The target is competence protein ComFB from a Clostridiaceae bacterium.

Target sequence: MANENMLPDQDVTYLNVMQALVEDKAGKYIQMAGVCPCPRCRIDVVALTLSKMPSKYVVVQKADAVPMLSVYENRYGTALVSSLLAACEQVKAHPRHASGGDEKPRGVAFVR

Starting antibody Fv, each chain numbered sequentially: VH: EVQLVESGAEVKKPGSSVKVSCKASGGTFNDHAFSWVRQAPGQGLEWMGGILPIDGRTNYAQKFQGRVTITADRSTSTVYMELSGLRSEDTAVYYCARGLTKRSYGYADLWGRGTLVTVSS VL: QSVLTQPPSASGTPGQRVTISCSGSSSNIKYLDVYWYQQLPGTAPKLLIYRDNKRPSGVPDRFSGSKSGTSASLAISGLRSEDEADYYCATADIIHNTAVFGGGTKLTVL

The two are predicted to dock like this:
């Protein structure tokens, strides 16, 4: 039974393809590099990586978002892997997760 | 009356291929995207791929890339799905589904009854 | 493993309100439309909710959908025995090449 009132029209949004790629790949590299799998370390890896990658915003249909992600993986793949590995090494060497209680200040933000 | 009529059940040997058809009747074939979704016994729904009959563009789930081919024959209003290199885990009911628009693979308002494909030695 | 995570089961008694969750990510639920399907035993799926919270004709208003962040929820109020079915969330997804389904939730009405 077709319902004409359900048809999506120009219902669009924008999103950052690079953020989606980094969030998708981070778990693999966290595991491979031996980084703590806790939520804080994961967020730190993602933030560091995104700070080194270009943003790529695209407009997509909310019902059918087919932005050809493989094109972006091909274009940025080497830079993406390099940035993820570098972020993993930095977080592994200087984790910011809590260890029982927060006895140290937590003001050091990852930058570039 | 708009319907999707799928081809009949099939029994296949490992390593072979199967081609399932889905005839759309009573509607405007070129105005809709079509998808294939399978369901192994006791398991959930799994999207395999889709086609836009108006221009023949296809999109396949990564898991099936290289094994699945989806085609459309606009003259008969029929969509086909061919899955090659069959294994026992490909035993499933295969549904065709029609999207509301020619761009919307992600949701479907009309489903076929499903075609059982059994892969056994 | 499903890209969209649902509890494998849910239950309730007639008249109760039951919710079924669907957890996703920024590649799907956060920015893209969520759909819900009902699959009664032995039948093909049926569209229940589209565009996060809209009902097709013929779907009672005791079925409702909502979304917050990367999570979506299907709510069924006034639960009836005929609501016993499997429920699936679905979205487009920019990483997994168009469409994904949740793993499904088997709803039992006690």
């Amino acid at each position: 039974m077709a319902n004409e009132n359900m048809l999506p029209d120009q219902d669009v949004t924008y999103l950052n393809v690079m953020q989606a790629l980094v969030e998708d790949k981070a778990g693999k590299y966290i595991q491979m590099a031996g980084v703590c799998p806790c939520p804080r370390c994961r967020i730190d890896v993602v933030a560091l990586t995104l700070s080194k990658m270009p943003s790529k915003y695209v407009v997509v249909q909310k019902a059918d978002a087919v932005p050809m992600l493989s094109v972006y993986e091909n274009r940025y793949g080497t830079a993406l892997v390099s940035s993820l590995l570098a972020a993993c090494e930095q977080v592994k060497a200087h984790p910011r997760h809590a260890s029982g209680g927060d006895e140290k200040p937590r003001g050091v933000a990852f930058v570039r | 009356e708009v319907q999707l009529v799928e081809s009949g059940a099939e029994v296949k040997k490992p390593g072979s291929s199967v081609k399932v058809s889905c005839k759309a009747s009573g509607g405007t074939f070129n105005d809709h995207a079509f998808s294939w979704v399978r369901q192994a016994p006791g398991q959930g729904l799994e999207w395999m791929g889709g086609i836009l009959p108006i221009d023949g563009r296809t999109n396949y789930a990564q898991k099936f890339q290289g094994r699945v081919t989806i085609t459309a024959d606009r003259s008969t209003s029929t969509v086909y799905m061919e899955l090659s290199g069959l294994r026992s885990e490909d035993t499933a009911v295969y549904y065709c589904a029609r999207g509301l628009t020619k761009r919307s693979y992600g949701y479907a308002d009309l489903w076929g009854r499903g075609t059982l494909v059994t892969v056994s030695s | 493993q499903s890209v969209l995570t649902q509890p494998p089961s849910a239950s309730g008694t007639p008249g109760q309100r039951v919710t079924i969750s669907c957890s996703g990510s920024s590649s799907n639920i956060k920015y893209l439309d969520v759909y819900w399907y009902q699959q009664l035993p032995g039948t093909a799926p049926k569209l229940l909710i589209y565009r996060d919270n809209k009902r097709p004709s013929g779907v009672p208003d005791r079925f409702s959908g909502s979304k917050s962040g990367t999570s979506a929820s299907l709510a069924i109020s006034g639960l009836r025995s005929e609501d016993e079915a499997d429920y699936y969330c679905a979205t487009a997804d920019i990483i997994h090449n168009t469409a994904v389904f949740g793993g499904g939730t088997k709803l039992t009405v006690l």

All structures and effects here come from a prediction model, and real binding may differ.

## Variant 1: two polar contacts

Light-chain S26W replaces a serine hydrogen-bonded to target Glu23. Light-chain Y50N replaces a framework tyrosine that lies against target Met6 and hydrogen-bonds to the Asn5 backbone. The pair is predicted to impair binding, so the starting design remains the working design. No reliable pose emerges, and either mutation could be responsible.

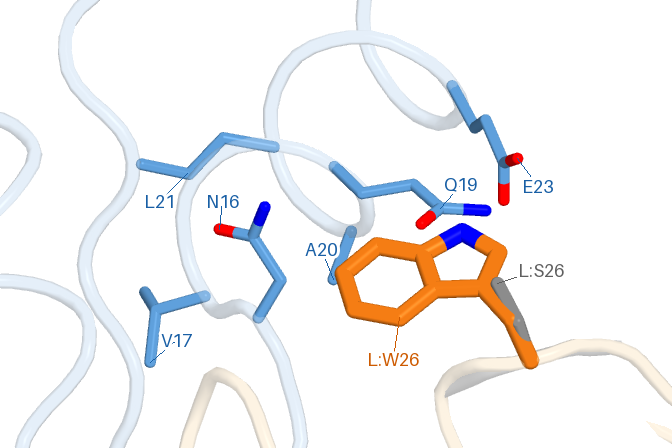
Light-chain S26W, overlaid on the earlier pose near target Gln19, Ala20 and Glu23, with the old side chain gray, the new one orange and the target blue. Here and below, any dashes link polar atoms that lie close in one sampled model; a bond that most other predictions lack is treated as absent in the text.

## Variant 2: alanine to arginine

Light-chain A92R enlarges a CDR-L3 alanine that grazes target Ala63, Asp64 and Ala65. Computed binding goes down, and the mutation is dropped. The model cannot place the complex confidently; arginine may not fit this arrangement of the loops.

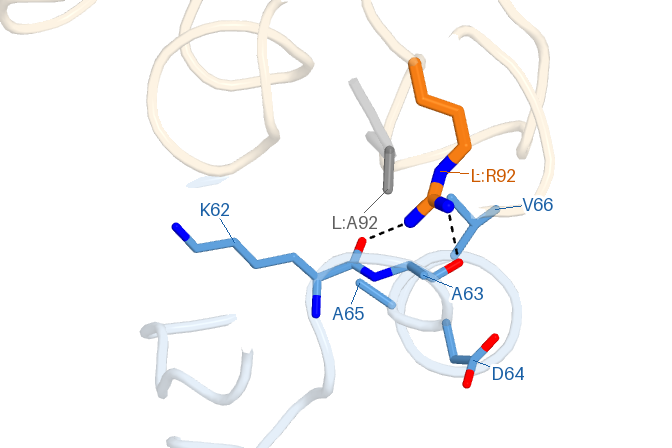
Light-chain A92R beside target Ala63, Asp64 and Ala65.

## Variant 3: positions 96 and 99

In CDR-L3, light-chain H96R replaces a histidine that brushes target Asp24, and A99V an alanine with no stable contact. Computed binding goes up, making this the working design. The pose shifts, light-chain Arg96 forms a salt bridge with Asp24, and light-chain Ile94 reaches target Leu69. Val99 makes no stable contact. Charge pairing is a plausible explanation, though the mutations are not tested separately.

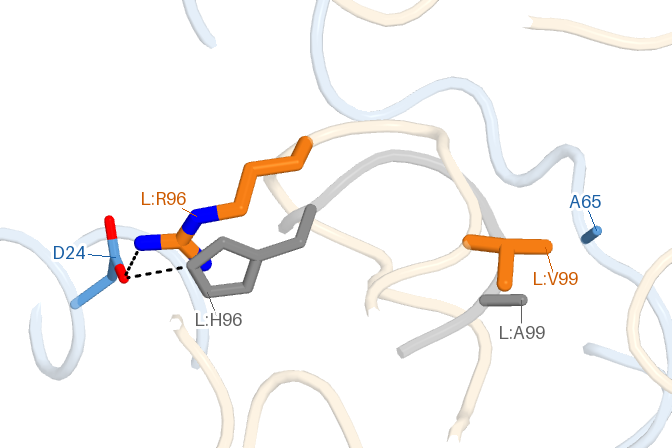
Light-chain H96R and A99V, with target Asp24 and Ala65.

## Variant 4: two charged residues

Heavy-chain R57K changes a CDR-H2 arginine just touching target Val66, while light-chain D93H changes a CDR-L3 aspartate with no stable contact. Together they are predicted to improve binding, and both are kept.

Lys57 makes no stable contact, and His93 only grazes target Asp24 and Ala65, but the pose shifts. Light-chain Ser26 now rests on target Glu23, Ser27 hydrogen-bonds to Asp24, and Lys30 forms a salt bridge with Glu23. Light-chain Ile94 and Ile95 lose contact with Pro67 and Ala20, respectively. Removing a negative charge may let the light chain settle against this acidic helix.

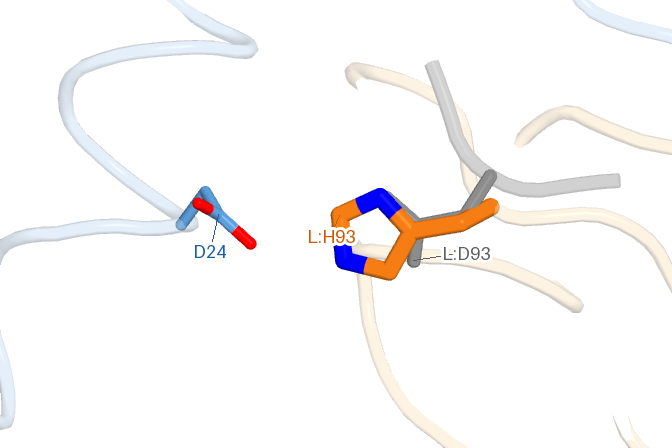
Light-chain D93H near target Asp24.

## Variant 5: smaller side chains

Heavy-chain Y107G removes a CDR-H3 ring resting on target Ala63. Light-chain I94V shortens a side chain lying against target Leu15 and Leu69. Computed binding falls sharply, and neither is kept. There is no dependable pose, perhaps because nonpolar packing is reduced in two places at once.

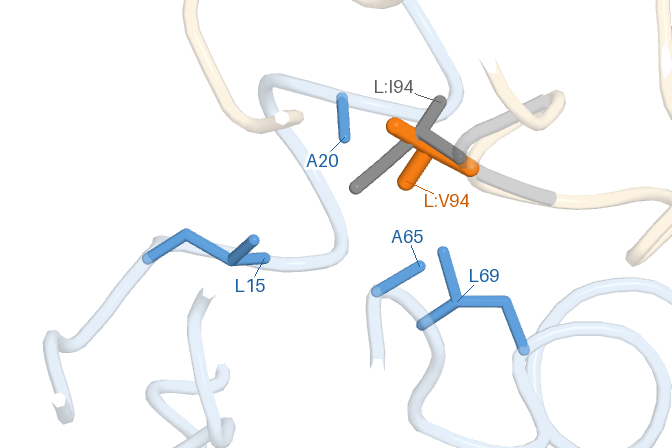
Light-chain I94V among target Leu15, Ala20, Ala65 and Leu69.

## Variant 6: within CDR-H3

Heavy-chain S104R replaces a serine that makes a backbone hydrogen bond with target Asp64, and heavy-chain Y107T replaces the tyrosine on Ala63. The pair is predicted to impair binding greatly and is discarded. No convincing pose is found. Threonine may cover too little surface, or arginine may crowd the target loop.

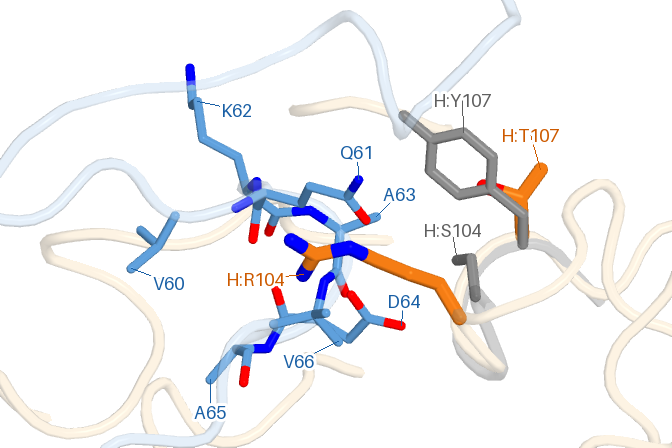
Heavy-chain S104R and Y107T, overlaid on the earlier pose along target Val60 to Val66.

## Variant 7: a hydroxyl and a charge

Heavy-chain Y107F removes the hydroxyl from the ring on target Ala63. Light-chain K30E reverses the charge paired with target Glu23. Computed binding drops steeply, leaving the working design unchanged. The pose is uncertain. Repulsion between Glu30 and Glu23 is a likely contributor, although the lost hydroxyl may also matter.

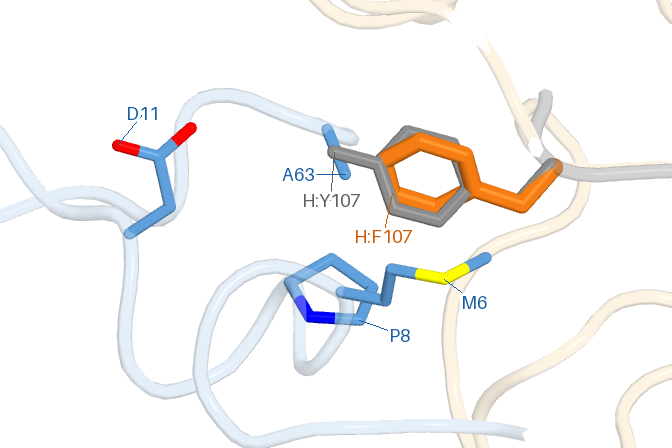
Heavy-chain Y107F, overlaid on the earlier pose near target Met6, Pro8, Asp11 and Ala63.

## Variant 8: the framework tyrosine

Light-chain Y50I replaces a tyrosine that by now has no stable target contact. The mutation is predicted to improve binding and joins the working design. Ile50 has no stable contact here either. Light-chain Leu32 gains packing against target Ala65, while light-chain Asn97 loses its hydrogen bond to that residue's backbone. Any benefit seems indirect.

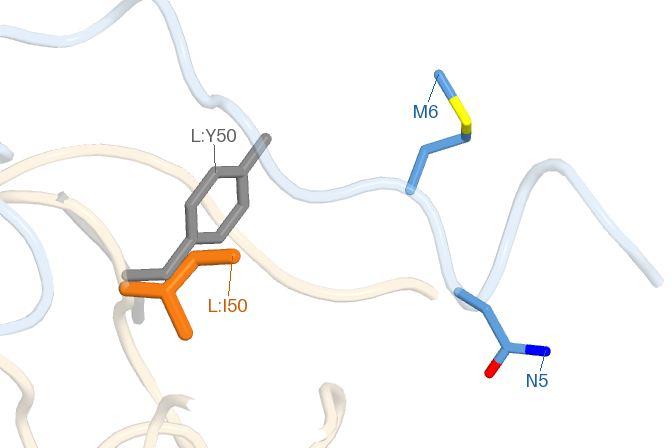
Light-chain Y50I near target Asn5 and Met6.

## Variant 9: lysine to threonine

Light-chain K30T replaces the CDR-L1 lysine, which in the current model only brushes target Gln19. Computed binding goes down markedly, so lysine stays. Thr30 makes no stable contact and light-chain Leu32 leaves target Ala65, although heavy-chain Arg103 and Tyr105 gain hydrogen bonds to Ala65 and Asp64, respectively. Positive charge near the acidic helix may help even without a persistent salt bridge.

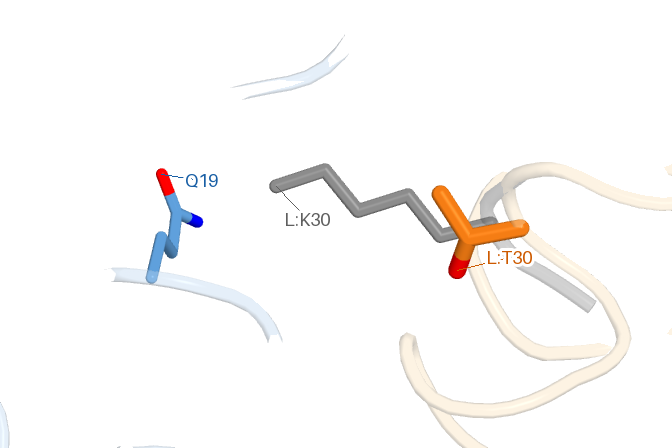
Light-chain K30T beside target Gln19.

## Variant 10: two basic residues

Heavy-chain R103S replaces a CDR-H3 arginine hydrogen-bonded to target Gln61, and light-chain K30F replaces the lysine near Gln19. A large loss of binding is predicted, and both are rejected. No reliable pose remains. Losing two positive charges plausibly weakens attraction to this acidic surface.

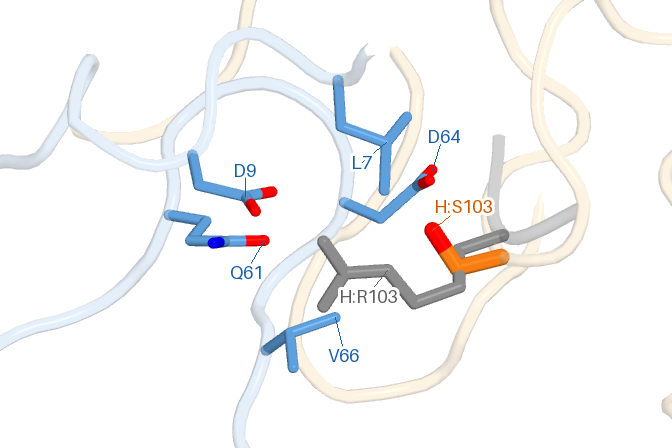
Heavy-chain R103S, overlaid on the earlier pose near target Asp9, Gln61 and Asp64.

## Variant 11: positions 54 and 92

Heavy-chain I54S changes a CDR-H2 residue with no stable contact, and light-chain A92R replaces the alanine grazing target Ala63. Computed binding rises, and this becomes the working design.

Arg92 lies against target Asp64 and forms a salt bridge with it, while Ser54 makes no stable contact. Heavy-chain Leu100 and Tyr107 gain packing on target Leu7, and light-chain Ile95 gains a backbone hydrogen bond with Leu69. A92R alone lowered computed binding in variant 2, so its effect appears to depend on context, whether the intervening mutations or I54S.

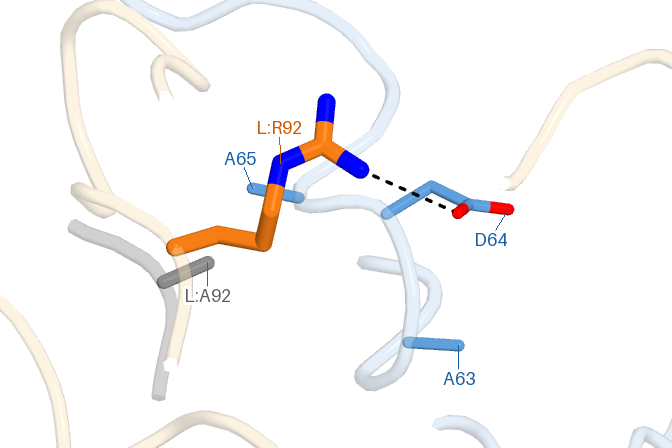
Light-chain A92R with target Ala63, Asp64 and Ala65.

## Variant 12: neighbors in CDR-L3

Light-chain I95T replaces an isoleucine nestled among target Ala20, Leu21, Asp24, Leu69 and Ser70, with backbone hydrogen bonds to the last two. Light-chain R96E reverses a charge now only grazing Asp24 and Met68. The pair is predicted to impair binding severely and is set aside.

In a shifted pose, Thr95 keeps a backbone hydrogen bond with Ser70 and touches Glu73, while Glu96 brushes Val66. Despite some new light-chain contacts, heavy-chain Ser104 loses target Asp64, and Tyr107 loses Leu7 and Ala63. Both weaker nonpolar packing and repulsion from Asp24 could contribute.

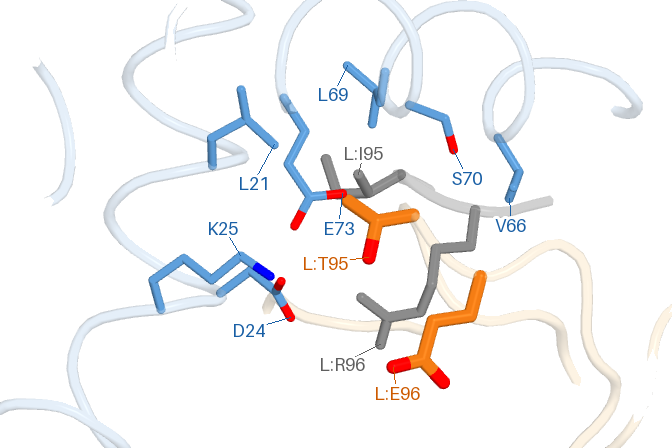
Light-chain I95T and R96E, with target Leu21, Asp24, Val66, Leu69, Ser70 and Glu73.

## Variant 13: aspartate to phenylalanine

Heavy-chain D109F replaces a CDR-H3 aspartate that lightly touches target Met1 and Asn3. Computed binding falls substantially, and aspartate is retained. Phe109 finds no stable partner. Heavy-chain Ser104 loses its hydrogen bond to target Asp64, light-chain Leu32 leaves Ala65, and light-chain Ile95 loses its backbone bond to Leu69. These scattered losses suggest that Asp109 supports loop shape.

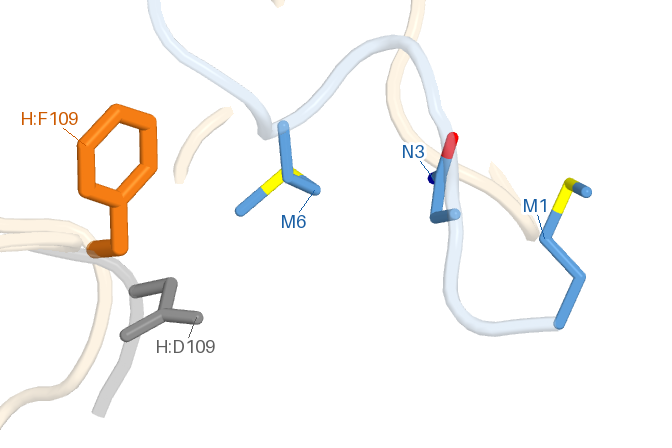
Heavy-chain D109F near target Met1, Asn3 and Met6.

## Variant 14: two arginines

Heavy-chain R103L replaces an arginine now grazing target Asp64, and light-chain R92K replaces its salt-bridge partner. Computed binding declines, so both arginines stay. Leu103 still brushes Asp64, and Lys92 packs against it without a salt bridge. Heavy-chain Leu100 and Tyr107 lose target Leu7, and light-chain Arg51 loses Pro8. Arginine's longer reach may suit Asp64, but R103L could share responsibility.

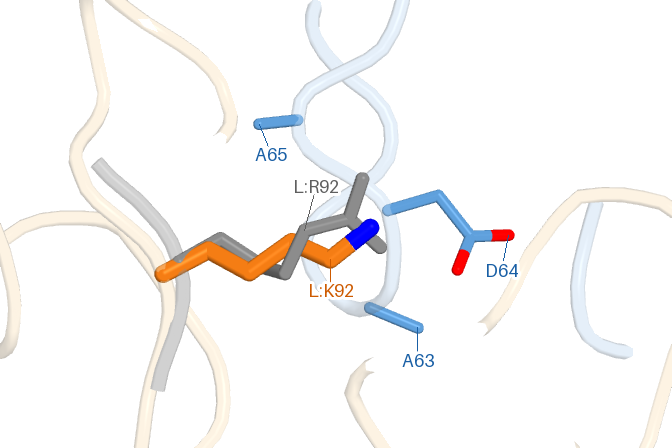
Light-chain R92K beside target Ala63, Asp64 and Ala65.

## Variant 15: positions 107 and 93

Heavy-chain Y107F alters the ring against target Leu7 and Ala63, while light-chain H93K replaces a histidine now hydrogen-bonded to target Asp24. The pair is predicted to impair binding strongly and is not adopted.

Lys93 forms a salt bridge with Asp24, but the pose shifts. Phe107 has no stable contact, heavy-chain Leu100 leaves Leu7, and light-chain Ser27 loses Asp24. Light-chain Ser26 trades its packing on Glu23 for other contacts with Gln19 and Glu23. One new charge pair apparently cannot offset the wider disruption.

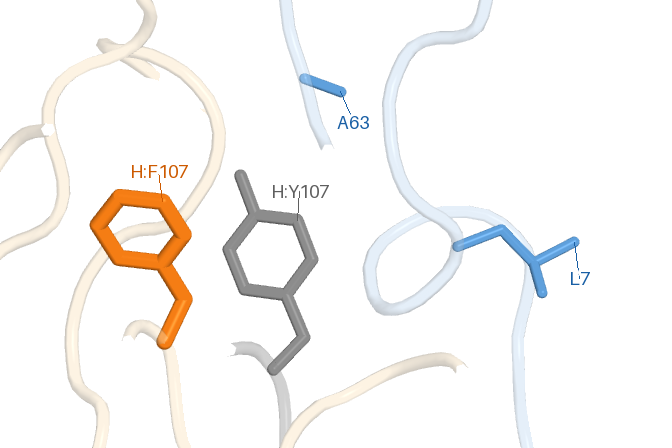
Heavy-chain Y107F near target Leu7 and Ala63.

## Variant 16: isoleucine to leucine

Light-chain I95L changes the branching of the residue held among target Ala20, Leu21, Asp24, Leu69 and Ser70. Computed binding goes down sharply, and isoleucine stays. Leu95 keeps Leu21, Asp24 and Leu69 but loses Ala20, Ser70 and both backbone hydrogen bonds. Light-chain Ser26 packing and the Lys30 salt bridge at Glu23 also disappear, as does Leu32 packing on Ala65. As with threonine, the site seems to need isoleucine's combination of shape and nonpolar bulk.

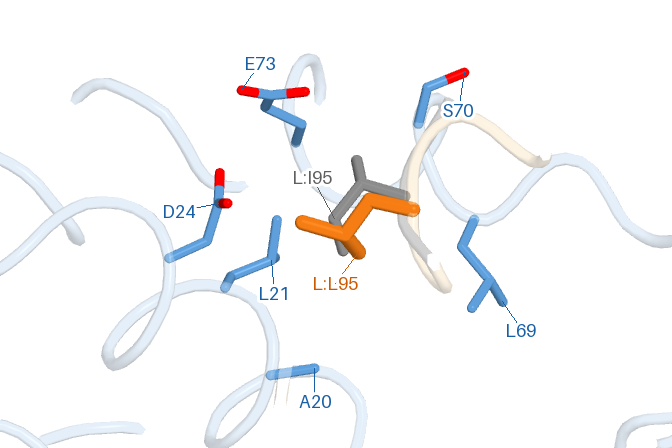
Light-chain I95L among target Ala20, Leu21, Asp24, Leu69 and Ser70.

## What the predictions favor

Variant 11 is the best design overall, with a confidently modelled interface and far better predicted binding than the start. It carries heavy-chain I54S and R57K and light-chain Y50I, A92R, D93H, H96R and A99V.

Final sequence: VH: EVQLVESGAEVKKPGSSVKVSCKASGGTFNDHAFSWVRQAPGQGLEWMGGILPSDGKTNYAQKFQGRVTITADRSTSTVYMELSGLRSEDTAVYYCARGLTKRSYGYADLWGRGTLVTVSS VL: QSVLTQPPSASGTPGQRVTISCSGSSSNIKYLDVYWYQQLPGTAPKLLIIRDNKRPSGVPDRFSGSKSGTSASLAISGLRSEDEADYYCATRHIIRNTVVFGGGTKLTVL

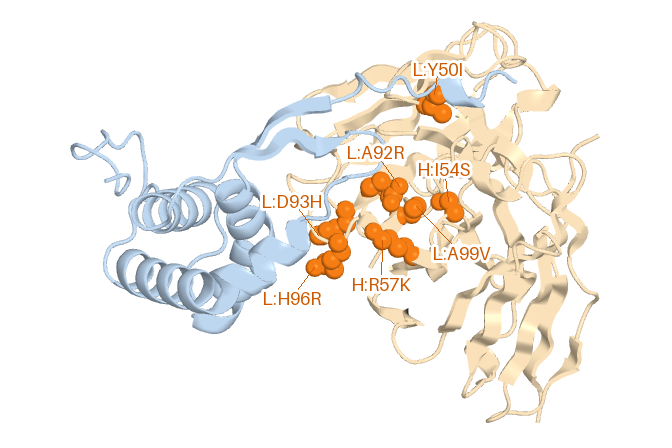
The final complex, with the target pale blue, the binder pale orange and side chains that differ from the start as orange spheres.

The predictions favor closely fitted nonpolar side chains. Light-chain Ile95 sits between the helices bearing target Leu21 and Leu69, with Ile94 against Leu15 and Leu69. Heavy-chain Leu100 and Tyr107 cover target Leu7, and light-chain Ile50 meets Met6 in the final model. Tyrosine is the safest choice at heavy-chain 107, though every replacement came with a second mutation.

The target's acidic residues favor positive charges and hydrogen-bond donors: light-chain Lys30 and Ser26 for Glu23, Ser27 and His93 for Asp24, and Arg51 for Asp11. Asp64 pairs with light-chain Arg92 and heavy-chain Ser104.

The predictions argue against acidic residues facing Glu23 and Asp24, removing the charge at light-chain 30, reshaping light-chain Ile95, and placing a bulky ring at heavy-chain 109. They favor a new salt bridge only when the surrounding packing is preserved.